A minibinder against 2-isopropylmalate synthase

The starting design was a 69-residue minibinder that lay against a strand and neighboring helices of its target, a sequence from 2-isopropylmalate synthase of Bacteroidota. The structures and binding outcomes described here are computational predictions, not measurements.

Target: MQEVYQEFLKLADRKKVINDEDILLLTGEERAEKKRIKLDHLQVVSGKGVRAVASITLDIAGEKFEATASGNGPVDAGIKALKRIINREMTLQEFLIQAIAKGSDDTGKVHMQVEHQGSVYYGFSGNTDIITASIEAYIDAINKFVD

Starting binder: GSVIKYEVEEGPDPDDITLKAEDDDNLTLPVRIVDEELREAFYSIVEEGIEKGESVIEIFDKFVSYLNQ

This is the structural model for those sequences.
Amino acid sequence: MQEVYQEFLKLADRKKVINDEDILLLTGEERAEKKRIKLDHLQVVSGKGVRAVASITLDIAGEKFEATASGNGPVDAGIKALKRIINREMTLQEFLIQAIAKGSDDTGKVHMQVEHQGSVYYGFSGNTDIITASIEAYIDAINKFVD
Amino acid sequence: GSVIKYEVEEGPDPDDITLKAEDDDNLTLPVRIVDEELREAFYSIVEEGIEKGESVIEIFDKFVSYLNQ
């Protein structure tokens, strides 16, 4: 499994997704136009012994779309709710979570790889709420192949 | 009954852990956990999840919930 992890890191080393310089280069022209889907609102309710439920609102090209879904946990429910709005064939292939300290400003960085039609797209988000970061990273990947 | 096969592997750096299960998703979860206490919590959550036959996403969601409390 070390080889799989190293291969994931190699893919994440692509210029557009690895560091601030790469992010800045990508956001100057294409990223602003490629942020067609924005996360407007995410609400997740979960508890011991119950399925998680997520309610998501996406802003797609200035129009708002809402969906709800249940899942086996907060992130699963959020992705299922998102898929009810986007309705494209997409498969989460791998994700990497970087956790530093509980309850700090460096709470969570999430990297995701989403497969669509045989191609893999990389997404990233850093957020103090790691559930939100996970959904944002998924959306970031999706924005690379939706029109 | 049916048995889910799990693989939990520590990388060359102990901060790097990979969890995989042969389940419906076949999802690979590499995590980088810098804090030792969080790594111990992750291993405990994984151990519990394996015992209960949970998927990689279910285990991941429990760790995410732990991080957000």
């Amino acid at each position: 499994m070390q080889e799989v992890y190293q291969e994931f890191l190699k893919l994440a080393d692509r210029k557009k997704v690895i560091n601030d310089e790469d992010i800045l280069l990508l956001t100057g022209e294409e990223r602003a136009e490629k942020k067609r889907i924005k996360l407007d609102h995410l609400q997740v309710v979960s508890g011991k012994g119950v399925r998680a439920v997520a309610s998501i609102t996406l802003d797609i090209a200035g129009e708002k779309f809402e969906a709800t879904a249940s899942g086996n946990g907060p992130v699963d429910a959020g992705i299922k709710a998102l898929k009810r709005i986007i309705n494209r064939e997409m498969t989460l292939q791998e994700f990497l979570i970087q956790a530093i300290a509980k309850g700090s400003d460096d709470t969570g960085k999430v990297h995701m790889q989403v497969e669509h039609q045989g191609s893999v797209y990389y997404g990233f988000s850093g957020n103090t709420d790691i559930i939100t970061a996970s959904i944002e990273a998924y959306i970031d990947a999706i924005n690379k192949f939706v029109d | 009954g049916s048995v889910i096969k799990y693989e939990v592997e520590e990388g060359p750096d102990p901060d790097d852990i990979t969890l995989k299960a042969e389940d419906d998703d076949n999802l690979t979860l590499p995590v980088r956990i810098v804090d030792e206490e969080l790594r111990e919590a992750f291993y405990s959550i994984v151990e519990e999840g394996i015992e209960k036959g949970e998927s990689v996403i279910e285990i991941f969601d429990k760790f995410v919930s732990y991080l957000n409390q």

The binder's third strand ran beside the target strand around Phe95 and Ile97, and its second helix covered target Pro74, Val75, Asp76, Ile130 and Ile131. Each round mutated the best binder so far, the template, and was judged against it.

In round 1, with Arg32Lys + Leu67Gln, the modelled interface deteriorated. Binder Arg32 had paired its backbone with target Ile97 and Ala99 and lain against Gln98, while Leu67 had touched Ala99. Lysine kept the charge and glutamine made a greasy contact polar, but the variant could not be placed reliably, leaving the cause uncertain.

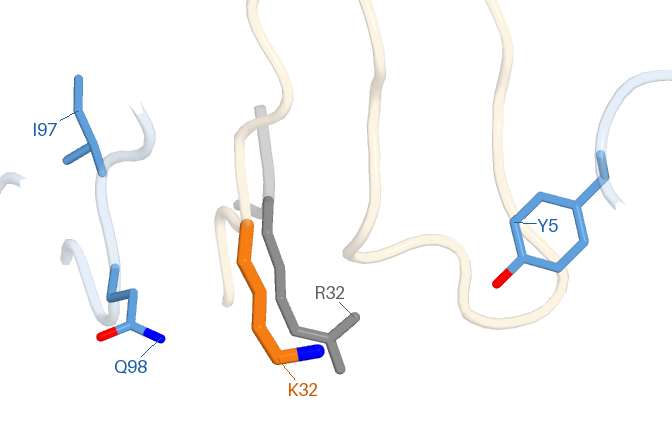
Arg32Lys near target Ile97 and Gln98, with the old side chain gray, the new one orange and target residues blue. These views use one predicted model apiece and draw its polar contacts as dashes; the discussion ignores those that don't recur across predictions.

Round 2, Glu10Gly + Leu38Phe, was computed to be unfavorable. Binder Glu10 had no lasting contact, whereas Leu38 in the first helix had rested on target Ala101. No dependable pose emerged. The ring may have fitted poorly, or glycine may have loosened the binder's first strand.

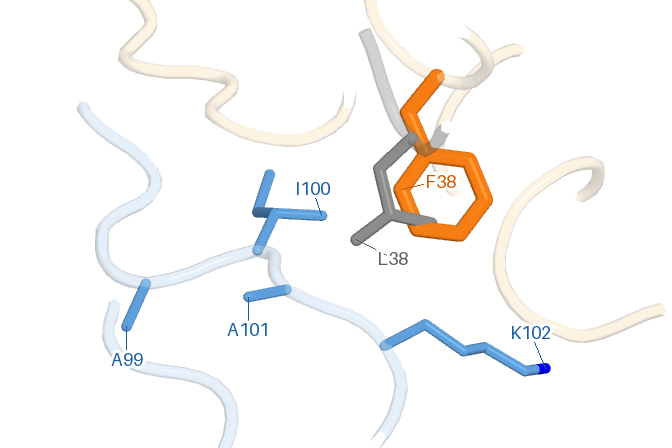
Leu38Phe beside target Ala99, Ile100, Ala101 and Lys102.

Leu27Ala + Asp61Ser lowered predicted affinity in round 3. The binder's loop residue Leu27 had leaned on target Leu92 and Gln93, and Asp61 had hydrogen-bonded to the backbone of target Val75 and Asp76. A carboxylate suits the exposed amides at the start of a helix, which serine might not reach, although the variant's placement was too uncertain to check.

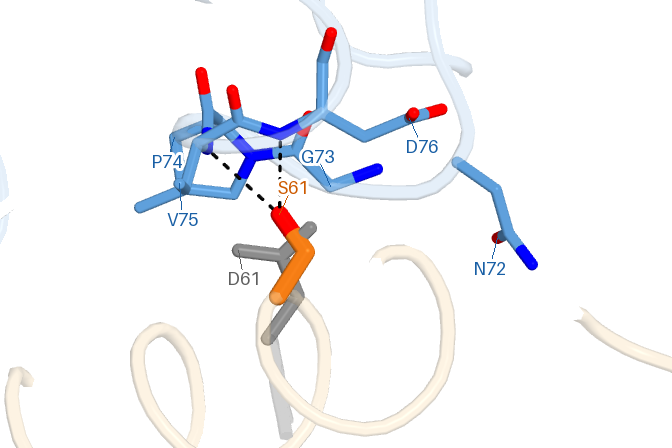
Asp61Ser beside target Gly73, Pro74, Val75 and Asp76.

Round 4 brought Leu38Tyr + Asp61Glu, and the design was less likely to bind, by the model. Again no pose was trustworthy. Glutamate's extra carbon may have carried the charge past the target backbone, or tyrosine may have sat badly by target Ala101.

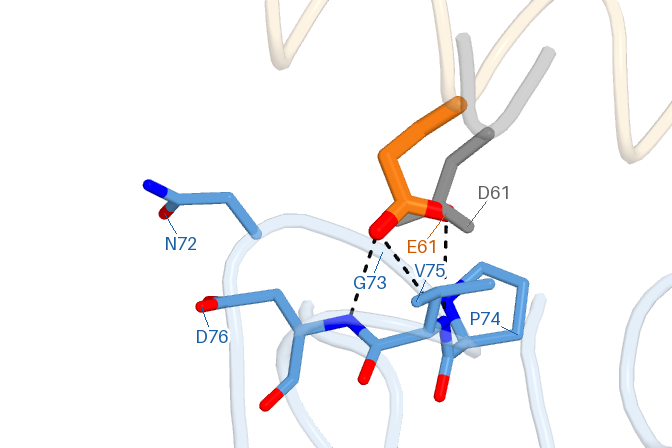
Asp61Glu beside target Gly73, Pro74, Val75 and Asp76.

With Thr18Leu + Val64Leu in round 5, predicted affinity was lower. Binder Thr18 had made no regular contact, but Val64 had nestled against target Ile130 and Ile131. A larger side chain may have crowded that patch, though the variant's position remained unresolved.

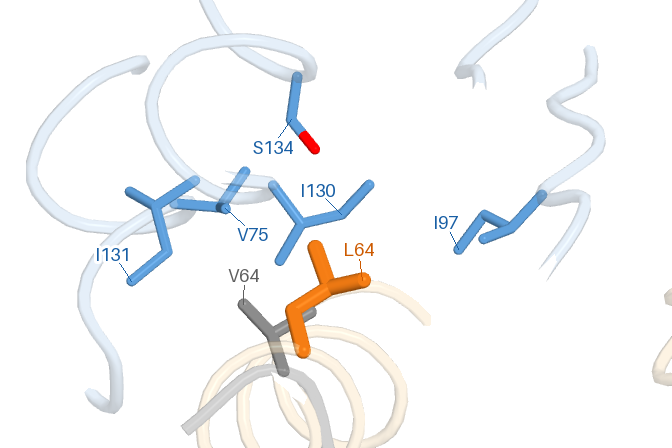
Val64Leu near target Val75, Ile130 and Ile131.

Round 6, Glu58Thr + Phe60Tyr, left predicted affinity about the same, and the starting design remained the template. In its second helix, Glu58 met target Asn72 and Phe60 lay on Val75, Phe95 and Ile97. Tyrosine preserved the ring, but without a reliable pose its contacts were unknown.

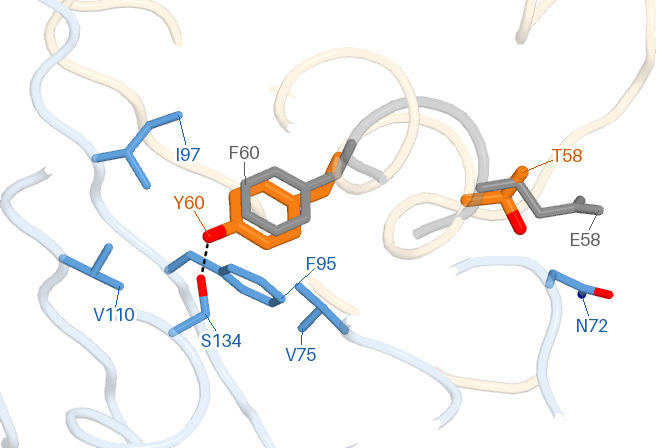
Phe60Tyr and Glu58Thr with target Asn72, Val75, Phe95 and Ile97.

In round 7, Pro30Ile + Ile57Leu improved the modelled interface greatly. Binder Pro30 had merely rested on target Phe95 and Leu96; Ile30 kept the Leu96 contact and formed backbone hydrogen bonds with Phe95 and Ile97. Proline has no amide hydrogen, so replacing it plausibly repaired the strand pairing. Binder Leu57 added target Val75 to its Asp76 contact, and Phe60 reached Ile130, although Val31 lost its contact with target Ile97 and Val34 its bond to Ala99. The mutations, whose shares could not be separated, both entered the template.

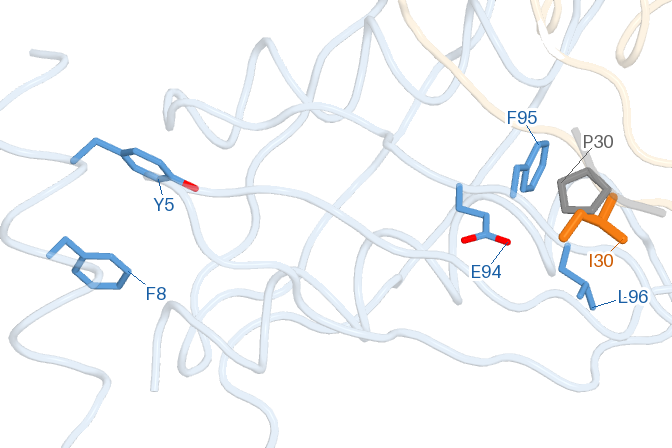
Pro30Ile beside target Glu94, Phe95 and Leu96.

Round 8, Arg32Gln + Phe60His, was computed to be strongly unfavorable. Binder Gln32 stayed paired with target Ile97 and Ala99 and gained a hydrogen bond to Gln98, but lost arginine's backbone bond to Ile100. His60 touched target Phe95 and Ile97 but no longer Val75 or Ile130. Burying a polar ring among hydrophobic residues may have been costly.

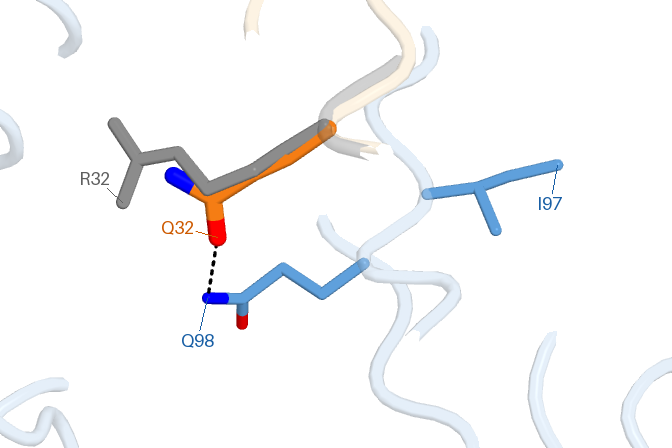
Arg32Gln beside target Ile97 and Gln98, with the old binder laid onto the new pose.

Predicted affinity was far lower with Glu58Met + Phe60Asp in round 9, and no credible pose was found. Methionine could not reproduce the hydrogen bond that binder Glu58 made to target Asn72 in the template. Aspartate would have put a charge against target Phe95 and Ile97, probably at a heavy cost in lost hydration.

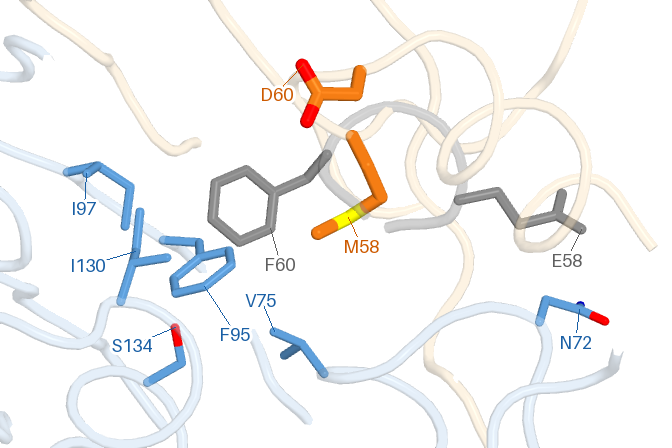
Phe60Asp and Glu58Met near target Asn72, Phe95 and Ile97, with the variant laid onto the earlier design's pose.

Round 10 tried Tyr66Ala + Gln69Lys, and the modelled interface deteriorated. Binder Tyr66 had only grazed target Lys102, and neither Ala66 nor either residue at position 69 held a contact. So small a change in contacts did not explain the result.

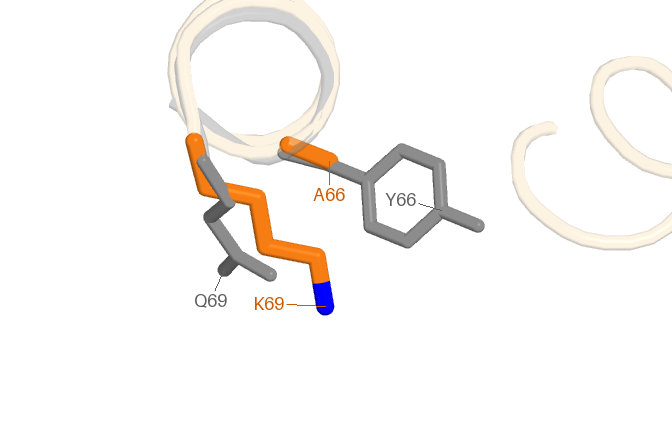
Tyr66Ala and Gln69Lys, with the old binder laid onto the new pose and no target residue close enough to draw.

Leu29Lys + Phe60Trp, in round 11, made binding much less likely, by the model. Binder Leu29 and Phe60 had both lain on target Phe95. The variant found no settled position; a charge beside that ring, an oversized indole, or both could have been responsible.

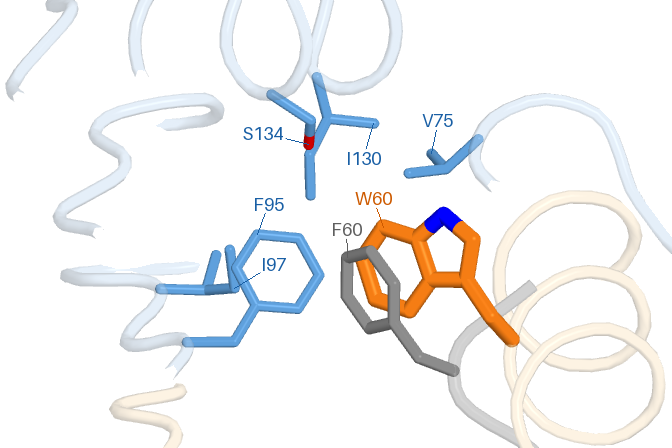
Phe60Trp among target Val75, Phe95, Ile97 and Ile130, with the variant laid onto the earlier design's pose.

In round 12, Glu58Gln + Phe63Met sharply reduced predicted affinity. Binder Gln58 still touched target Asn72 but without the hydrogen bond, and Met63 gave up the contact that Phe63 had made with target Ile100. Either loss may have mattered, as might a change in the binder's own core.

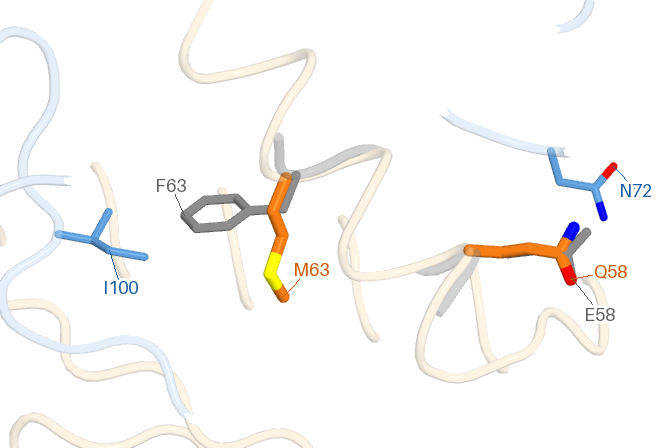
Glu58Gln and Phe63Met with target Asn72 and Ile100.

The modelled interface deteriorated badly in round 13, with Asn26Asp + Leu57Phe. Binder position 26 only brushed target Gln93, before and after. Phe57 kept target Val75 and Asp76 and added Leu92 and Phe95, but the binder shifted, its Leu27 leaving target Glu94 and its Phe60 leaving Ile130. The ring may have won its extra contacts by displacing the binder.

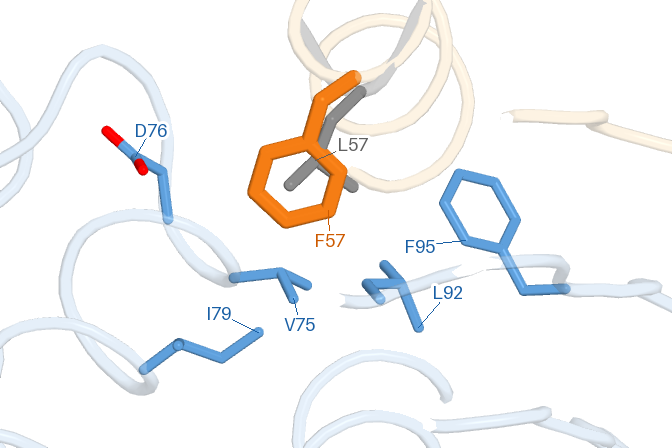
Leu57Phe among target Val75, Asp76, Leu92 and Phe95, with the old binder laid onto the new pose.

Round 14, Val64Tyr + Leu67Trp, was computed to be unfavorable. Binder Tyr64 stayed on target Ile130 and Ile131, while Trp67 kept Ile100, reached Ile130 and hydrogen-bonded to the Ala101 backbone. However, binder Asp61 lost its hold on target Val75, and Phe60 parted from Ile130, suggesting that the added bulk propped the helix out of place.

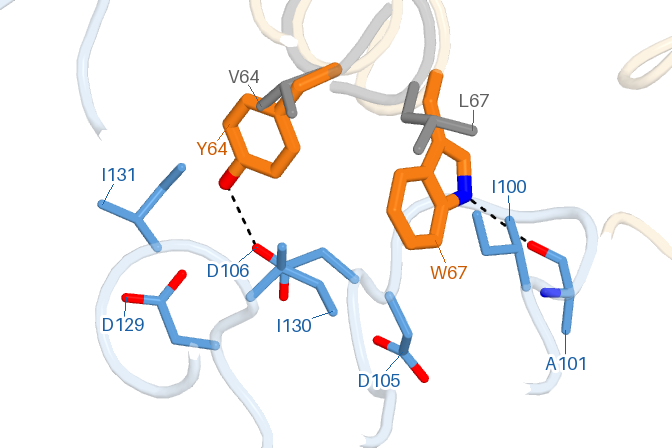
Leu67Trp and Val64Tyr near target Ile100, Ala101, Ile130 and Ile131, with the old binder laid onto the new pose.

With Leu27Pro + Ser65Glu in round 15, predicted affinity was higher. Binder Pro27 retained target Leu92 and Gln93 and exchanged Glu94 for Phe95, perhaps also stiffening the loop ahead of the paired strand. Glu65 lay against target Pro74, which serine had hardly reached. Both mutations joined the template.

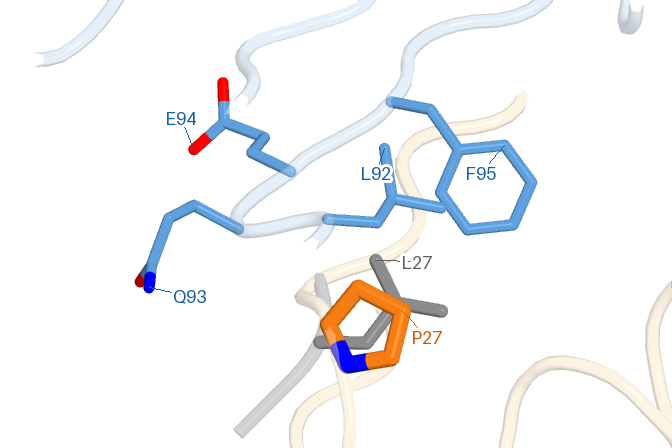
Leu27Pro beside target Leu92, Gln93, Glu94 and Phe95.

Round 16, Pro27Gln + Leu38Gln, gave a design less likely to bind, by the model. Binder Gln27 hydrogen-bonded to the backbone of target Leu92 and still touched Phe95, but no longer packed against Leu92 or Gln93. Gln38 likewise traded packing on target Ile100 and Ala101 for a bond to the Ile100 backbone. The binder moved, and the polar bonds apparently did not repay the lost nonpolar contact.

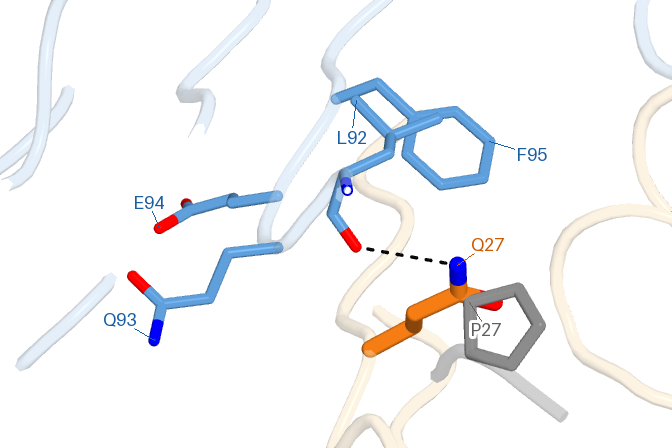
Pro27Gln beside target Leu92, Gln93, Glu94 and Phe95.

In round 17, Phe60Tyr + Asn68Gln improved the modelled interface. Binder Tyr60 kept target Phe95 and Ile97, touched Val75 in place of Ile130, and hydrogen-bonded to Ser134, giving its hydroxyl a partner. Asn68 had only skimmed target Ile131, whereas the longer Gln68 bonded to Asp129. Both were carried forward. Tyrosine had brought no gain in round 6, so its value may have depended on the surrounding mutations.

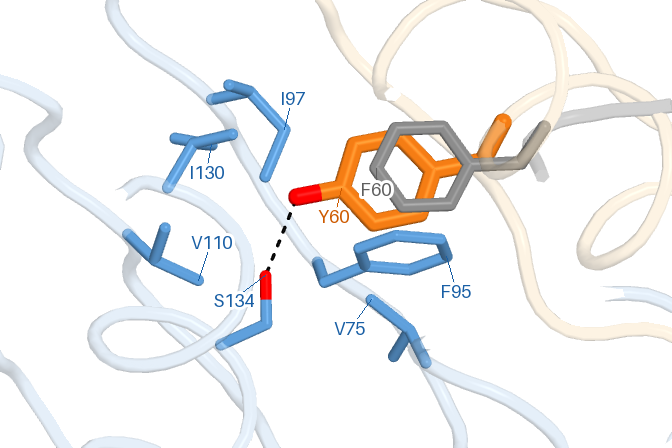
Phe60Tyr among target Val75, Phe95, Ile97 and Ser134.

Round 18, Pro12Glu + Tyr60Ala, left predicted affinity essentially unchanged, and the template stood. Binder position 12 had no stable contact either way. Ala60 retained only target Phe95, but binder Leu57, Val64 and Leu67 picked up target Phe95, Val75 and Ala99, respectively. These neighbors may have compensated, which suggested that an ill-fitting side chain at position 60 cost more than a small one.

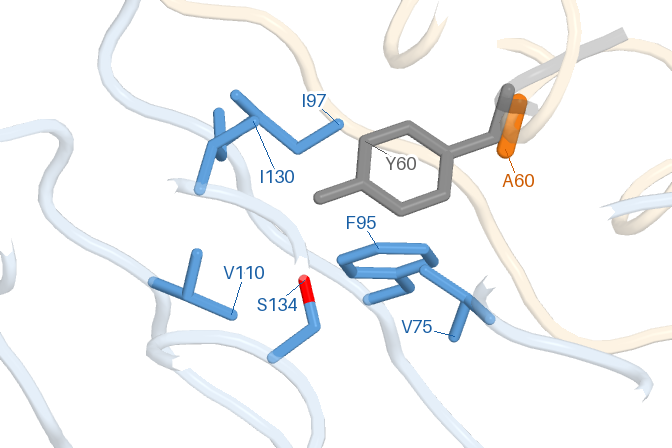
Tyr60Ala among target Val75, Phe95, Ile97 and Ser134.

The best design came from round 17 and carried Leu27Pro + Pro30Ile + Ile57Leu + Phe60Tyr + Ser65Glu + Asn68Gln. Its interface was modelled with confidence, and its predicted affinity was far higher than that of the start.

Final binder: GSVIKYEVEEGPDPDDITLKAEDDDNPTLIVRIVDEELREAFYSIVEEGIEKGESVLEIYDKFVEYLQQ

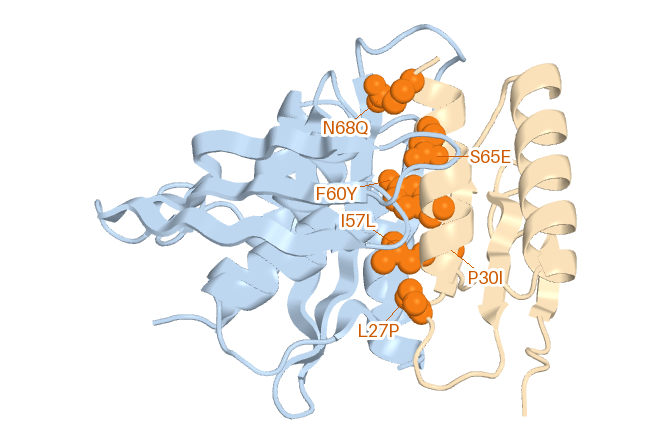
The final complex, with the target pale blue, the binder pale orange and side chains that differ from the start as orange spheres.

Because mutations came in pairs, the preferences at single positions remained inferences. The predictions favored a binder strand whose backbone at positions 28, 30 and 32 paired with the target from Gln93 to Ala99, with isoleucine rather than proline at 30 and arginine retained at 32. They favored nonpolar support from binder Pro27 and Leu29 against target Phe95, and from Leu38 against Ile100 and Ala101.

Along the binder's second helix, they favored leucine at 57, a compact valine at 64 against target Ile130 and Ile131, and tyrosine at 60 reaching Ser134, although alanine was tolerated there. The preferred polar partners were binder Asp61 for the backbone of target Val75 and Asp76, Glu58 for Asn72 and Gln68 for Asp129, with Glu65 resting on Pro74. The predictions disfavored designs with histidine, aspartate or tryptophan at 60, larger side chains at 57, 64 or 67, or replacements for Asp61, Leu38 or Phe63, and added contacts did not help when the binder was displaced in making them.